Client: The target is a cupredoxin domain-containing protein from an unclassified Haladaptatus, possibly just one domain of it: MVQTTTRRRLLQSSGLLFVAATAGCTGGGSDDGGGDGAPAASFTLGGETSGWQGQSPDEIAETTNPTLQLTAGETYELTWENLDGMEHELIIEDGNGSELEATESNDEKGATESITFEATSEMASYYCEYHPEQMRGSVEVSEE

The starting binder is a nanobody, numbered sequentially: EVQLVESGGGLVQAGGSLRLSCVASGISIDNRPMAWYRQPPGNERDWVATIGRKHADYADSVKGRFTVSRDNAKNTLYLQMNSLEPEDTATYYCWDFGSKIWGQGTLVTVSS

Co-folded model of the target and the binder:
Amino acid sequence: MVQTTTRRRLLQSSGLLFVAATAGCTGGGSDDGGGDGAPAASFTLGGETSGWQGQSPDEIAETTNPTLQLTAGETYELTWENLDGMEHELIIEDGNGSELEATESNDEKGATESITFEATSEMASYYCEYHPEQMRGSVEVSEE
Amino acid sequence: EVQLVESGGGLVQAGGSLRLSCVASGISIDNRPMAWYRQPPGNERDWVATIGRKHADYADSVKGRFTVSRDNAKNTLYLQMNSLEPEDTATYYCWDFGSKIWGQGTLVTVSS
Repeated sequence: MVQTTTRRRLLQSSGLLFVAATAGCTGGGSDDGGGDGAPAASFTLGGETSGWQGQSPDEIAETTNPTLQLTAGETYELTWENLDGMEHELIIEDGNGSELEATESNDEKGATESITFEATSEMASYYCEYHPEQMRGSVEVSEE
Repeated sequence: EVQLVESGGGLVQAGGSLRLSCVASGISIDNRPMAWYRQPPGNERDWVATIGRKHADYADSVKGRFTVSRDNAKNTLYLQMNSLEPEDTATYYCWDFGSKIWGQGTLVTVSS
């Protein structure tokens, strides 16, 4: 299921530059405890009431509510930037609607929130607590 | 103690209208994110609408027919429901995001 019909008309001149500040390590969970604290991937999204907007990596860029493809047991970082100044909070849930992971919430345009987490095969979707229909994407976890 | 009390439910014919009320105590609803949910008989609660500080957003199934609003002087959240359909039959609940409190619900039955 390739859900990724995207709104390809993003005008990003200033927004992209500001988002780039997060390309670094805005609290990315880089605890390097001895080995390899680095996540397998770092995803960035924009949060707005029309949907979570993929920003990076390229596989999700410009895709609304992109499917996140994860590998069980790997560590990931997920960051979202508030694009519209409305209340948002990203929650990852299992197939029964139970919360597994959550960011903090915010309502400030330009603010960011992040989590670092280990992917589990239970993860099924992610969504905004305040806008659970419009801002909802799938999580697909492979066993590799 | 935060309490939310819904009222205004009842039996209505398809195509009709109802206005639900949610009176809050223990909090001010001014600029406070709140929501309406509904639970159809034998089903899970479904999101209906959110009213935030600046905006209201609606489930696709009710968009254009339902309107959420608030009256700060009465500390009351409203859900205006127009063009009701049998599928709108449910117990309707008010939700406060800040305190994580539900109201006790008010039943709406839409007859064909």

Consultant: Every structure and every gain, loss or tie described here is computed rather than measured.

Client: Does the mutant with G52→E in CDR2 and F97→Y in CDR3 bind more tightly than the starting nanobody?

Consultant: Yes, far more tightly by prediction, so it becomes the parent. G52 only grazes target E87, whereas E52 packs against target M86 and E87 and hydrogen-bonds to E87's backbone, despite the neighboring like charge. Y97 keeps phenylalanine's contacts with target E129 and Y130. The binder shifts: its R53 hydrogen-bonds to target G85's backbone, its Y58 backbone bonds to target Q134, and its D57 leaves target T49. The new contacts suggest E52 matters more, though neither mutation appears alone.

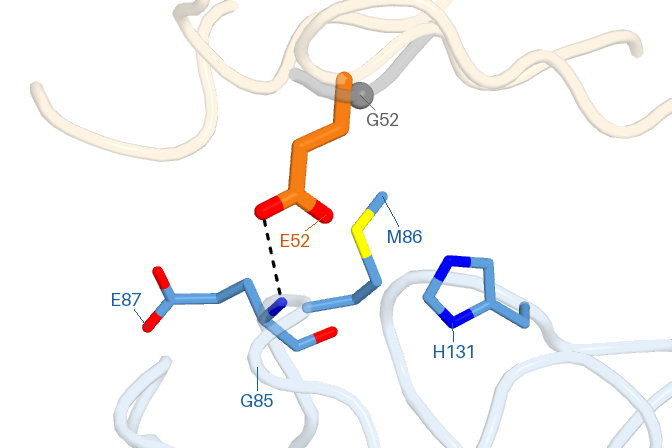
G52→E near target G85, M86, E87 and H131, with the old binder overlaid on the new pose: old side chain gray, new orange, target residues blue. These views use one predicted model apiece and draw its polar contacts as dashes; some don't hold up in repeat predictions, and the text doesn't count them.

Client: Do N31→D and P33→A in CDR1 undermine what the parent does well?

Consultant: Yes, severely: the prediction no longer places the binder reliably. N31 has no stable contact in the parent, but P33 rests against target Y130. Losing proline's rigid ring may loosen the loop, though the added charge could also contribute.

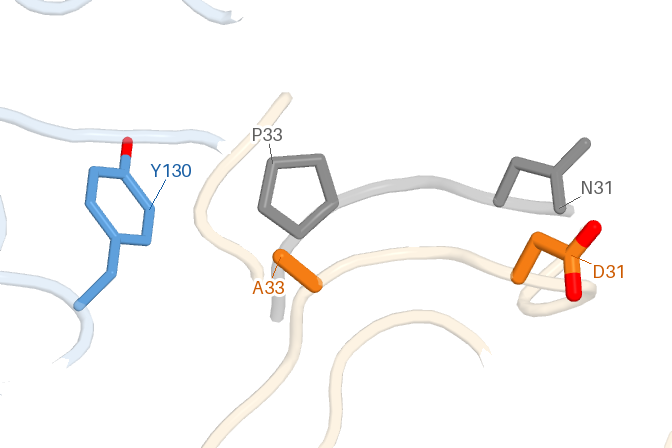
N31→D and P33→A, shown with target Y130.

Client: Would S99→E and I101→E in CDR3 count as affinity-maturing?

Consultant: No, predicted affinity stays flat, and the parent stays. S99 has no lasting contact and I101 merely brushes target Q3. Neither glutamate engages the target, which probably explains why the extra charge is tolerated.

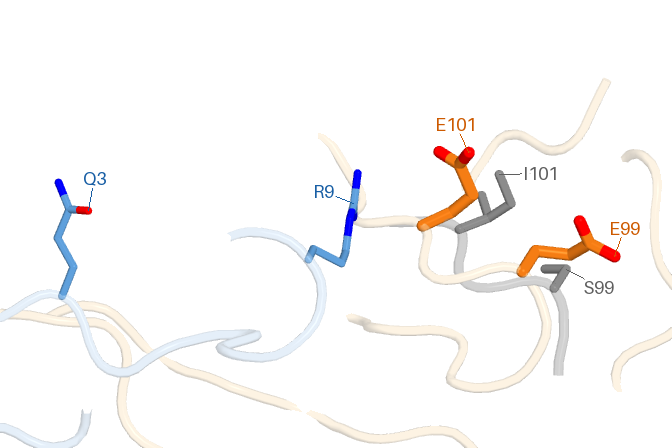
S99→E and I101→E, shown with target Q3 and R9.

Client: With D57→Y, Y97→W and I101→V, is the binder stronger or weaker?

Consultant: Neither; it is predicted to be comparable. Y57 keeps aspartate's contact with target H131 and adds T49. W97 retains the packing on target E129 and Y130 and hydrogen-bonds to E129, while V101 makes no steady contact. The pose moves, and binder E52 bonds to target H131. These extra contacts bring no net gain, so the mutations are dropped.

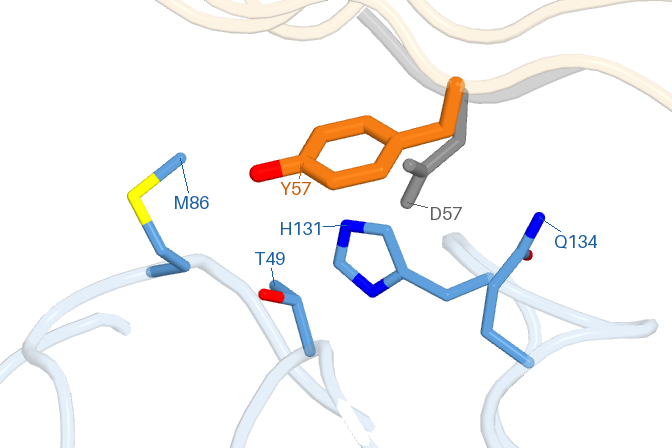
D57→Y, shown with target T49, M86, H131 and Q134.

Client: Do E52→L and H55→I in CDR2 tighten binding?

Consultant: No, predicted binding is much weaker, with no dependable pose. Leucine's side chain cannot hydrogen-bond to target E87's backbone as glutamate can, and isoleucine replaces a flat ring lying against target T49 and M86. Either loss could be responsible.

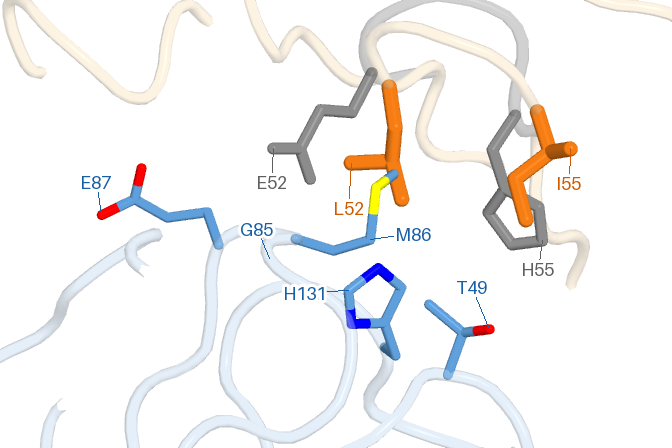
E52→L and H55→I overlaid on the parent's pose, with target T49, G85, M86, E87 and H131.

Client: Do E52→G and S99→N undercut the parent?

Consultant: Yes, heavily, in the prediction. Glycine gives up the packing on target M86 and the bond to E87, which it now hardly reaches. The binder resettles: its T50 meets target Y130, its R53 backbone bonds to target E87, and its K54 replaces R53 in bonding to target G85. Position 99 stays out of contact, so losing E52 is the likelier cause.

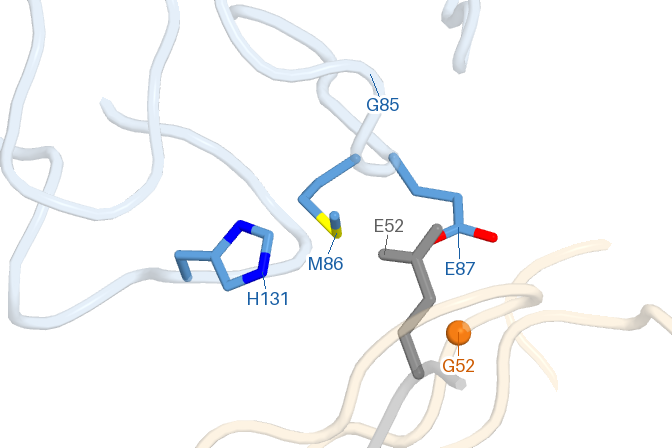
E52→G, shown with target G85, M86, E87 and H131.

Client: Would P33→E and R53→S mature affinity?

Consultant: No, predicted affinity erodes sharply, and the pose becomes uncertain. In the parent, R53 forms a salt bridge with target D107 and bonds to G85's backbone; serine is short and uncharged. Glutamate also replaces the proline ring against target Y130, so the two effects cannot be separated.

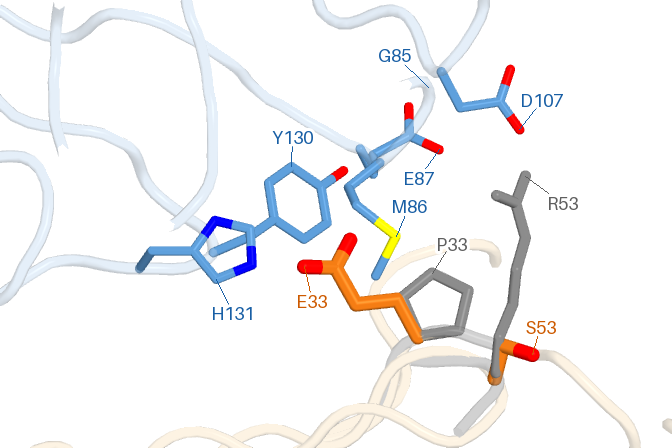
P33→E and R53→S overlaid on the parent's pose, with target G85, M86, E87, D107, Y130 and H131.

Client: Is the binder stronger or weaker with D57→P and Y58→K?

Consultant: Much weaker by prediction, with no convincing placement. The parent's D57 touches target H131, and its Y58 backbone bonds to target Q134. Lysine could in principle keep a backbone bond, but a proline next door may distort the strand that presents it.

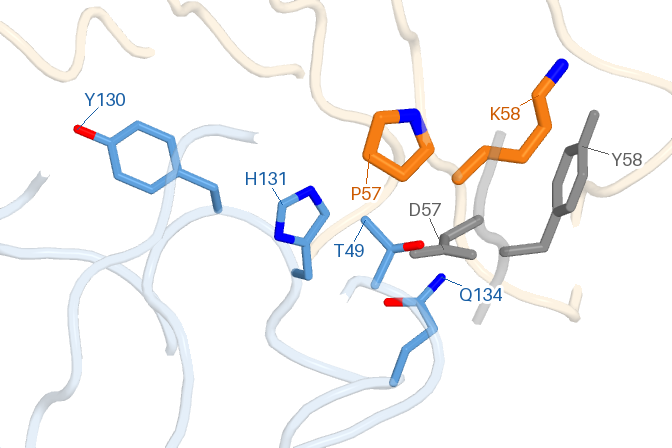
D57→P and Y58→K, shown with target T49, Y130, H131 and Q134.

Client: Does the mutant with A56→P, D57→I and Y97→F bind more tightly?

Consultant: Yes, it is predicted to bind more tightly and becomes the parent. I57 packs against target Q134 as well as the H131 that aspartate touches, and a branched hydrophobic side chain may be easier to bury there. Like alanine, P56 has no steady contact, though it could stiffen CDR2. F97 keeps tyrosine's packing on target E129 and Y130. The credit belongs to the trio.

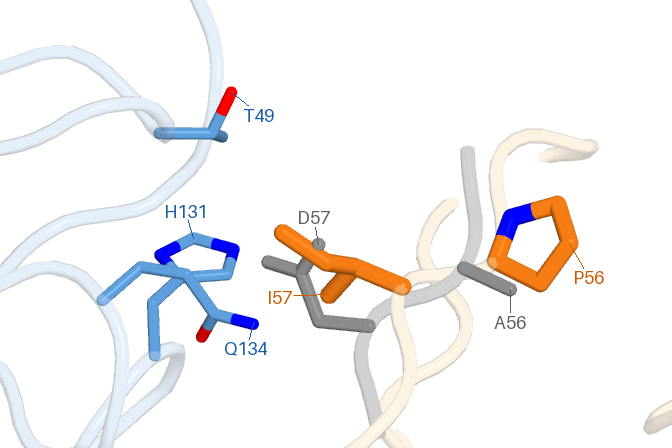
A56→P and D57→I, shown with target T49, H131 and Q134.

Client: Do E52→G and R53→N undermine this new parent?

Consultant: Yes, badly, and the model finds no trustworthy pose. Glycine removes the side chain that meets target M86 and E87, while asparagine lacks arginine's reach and charge for target D107. Together they probably release CDR2's hold on this patch.

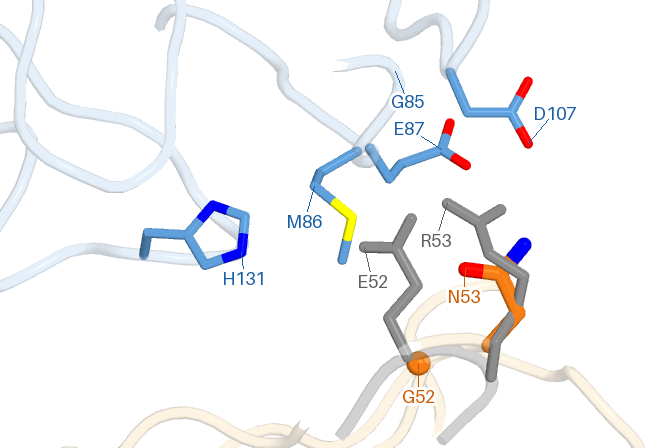
E52→G and R53→N overlaid on the parent's pose, with target G85, M86, E87, D107 and H131.

Client: Are I57→V, Y58→H and F97→Y affinity-maturing?

Consultant: No, computed affinity falls steeply. Each keeps its predecessor's contacts: V57 with target H131 and Q134, H58 through its backbone with Q134, and Y97 with target E129 and Y130. However, the pose shifts and binder K100 loses its salt bridge to target E129. That may contribute, but the contacts do not reveal which mutation causes it.

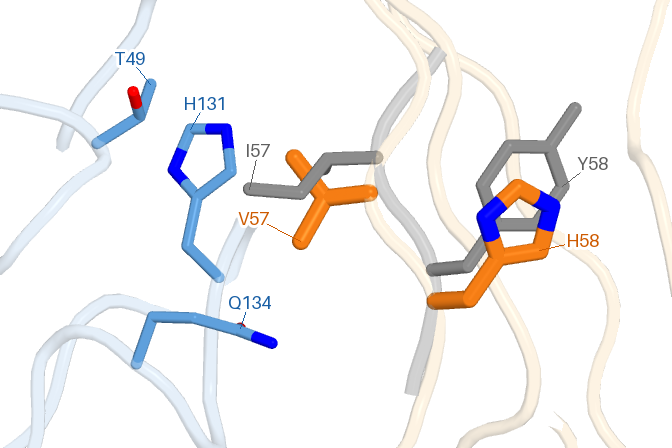
I57→V and Y58→H, shown with target T49, H131 and Q134.

Client: Would you call the mutant with E52→M, R53→K and Y58→H stronger or weaker?

Consultant: Far weaker, as modelled, without a settled pose. Methionine is a poor substitute for a carboxylate bonding to target E87's backbone. Lysine keeps the charge but lacks arginine's broad guanidinium group, which may help span target G85 and D107. H58, replacing the tyrosine beside target Q134, is also a suspect.

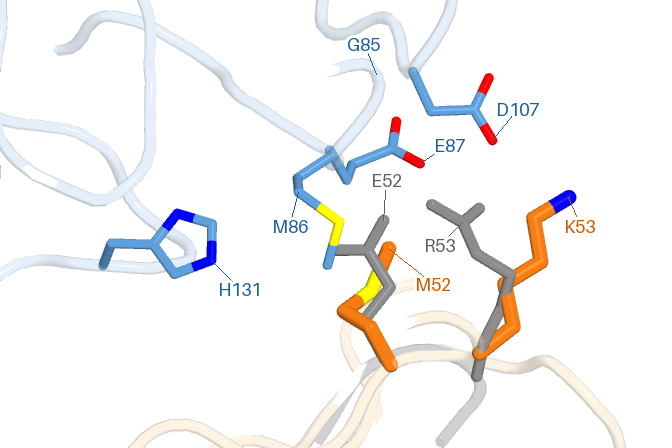
E52→M and R53→K overlaid on the parent's pose, with target G85, M86, E87, D107 and H131.

Client: Do R53→E, I57→V and F97→I give tighter binding?

Consultant: No, binding is expected to be far looser, and no reliable pose emerges. Glutamate would likely repel target D107, which arginine attracts. Valine offers less bulk to target H131 and Q134, and isoleucine removes the aromatic ring against target E129 and Y130. All three may contribute.

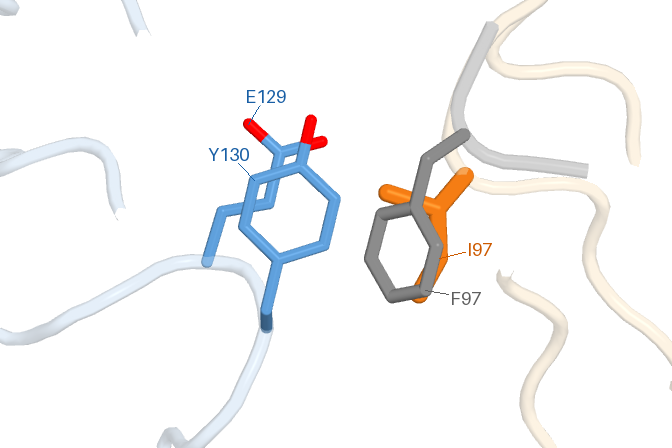
F97→I, shown with target E129 and Y130.

Client: Do T50→S and E52→D undermine the parent's fit?

Consultant: Yes, the predicted loss is large, and the placement is doubtful. T50 packs on target Y130 and bonds to its backbone; serine keeps the hydroxyl but loses a methyl. Aspartate keeps glutamate's charge but may fall short of target E87's backbone. Even these conservative changes seem costly together.

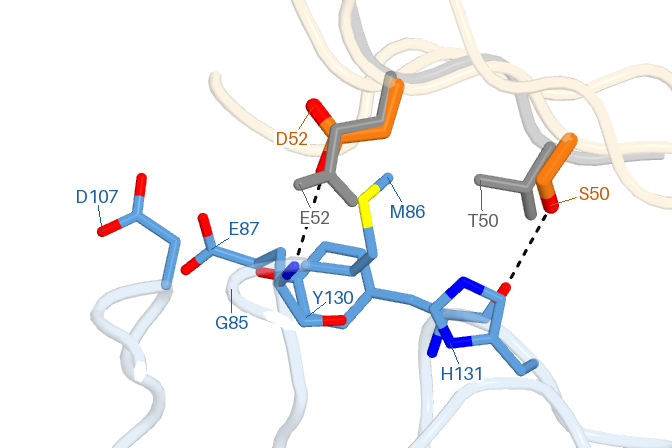
T50→S and E52→D, shown with target G85, M86, E87, D107, Y130 and H131.

Client: Would P33→A, I57→D and F97→Y mature affinity?

Consultant: No, they greatly reduce predicted affinity. A33 still touches target Y130, and Y97 still meets target E129 and Y130. D57 keeps target H131 but loses Q134, and as the pose shifts, binder W47 and Y58 lose Q134 too. An earlier parent has both D57 and Y97 and keeps the Y58 bond, so A33, or these mutations combined with P56, may be involved.

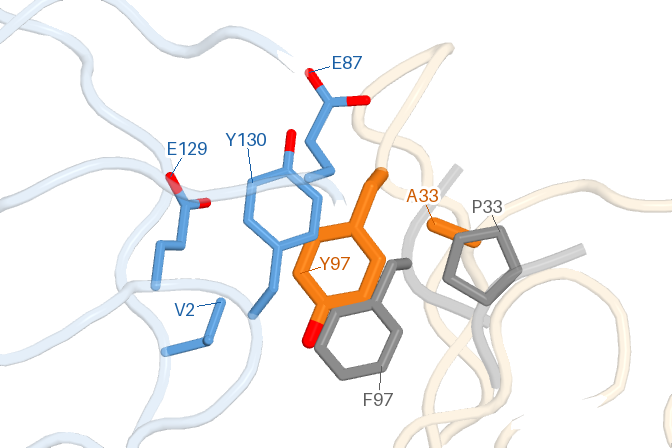
P33→A and F97→Y, shown with target V2, E87, E129 and Y130.

Client: Which design comes out best overall?

Consultant: The one carrying G52→E, A56→P and D57→I, with F97 restored. It has a confidently modelled interface and is predicted to bind far better than the start: EVQLVESGGGLVQAGGSLRLSCVASGISIDNRPMAWYRQPPGNERDWVATIERKHPIYADSVKGRFTVSRDNAKNTLYLQMNSLEPEDTATYYCWDFGSKIWGQGTLVTVSS

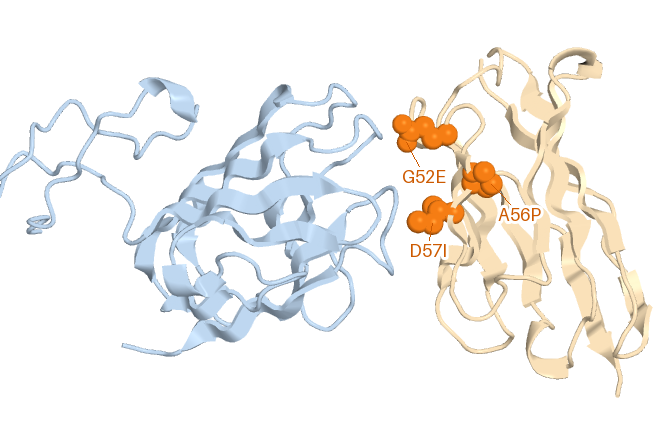
The final complex, with the target pale blue, the binder pale orange and side chains that differ from the start as orange spheres.

Client: What does this target want from a binder?

Consultant: The predictions favor a binder that grips its loops at G85 to E87, D107 and E129 to Q134. In CDR2, they favor glutamate at 52 to pack on target M86 and bond to E87's backbone, and arginine at 53 to bridge target G85 and D107. Binder T50 and H55 support these by meeting target Y130 and M86, respectively. Isoleucine at 57, alongside P56, suits target H131 and Q134, with the binder's Y58 backbone also holding Q134.

Elsewhere on the binder, they favor P33 and an aromatic ring at 97 against target Y130, a positive K100 for target E129, and framework W47 against target P132 to Q134. Binder positions 99 and 101 appear tolerant.

They disfavor shortening E52 or making it hydrophobic, replacing R53, P33 or Y58, and putting proline at 57. Because every mutant combines changes, these preferences are inferences, and extra contacts alone do not ensure better predicted binding.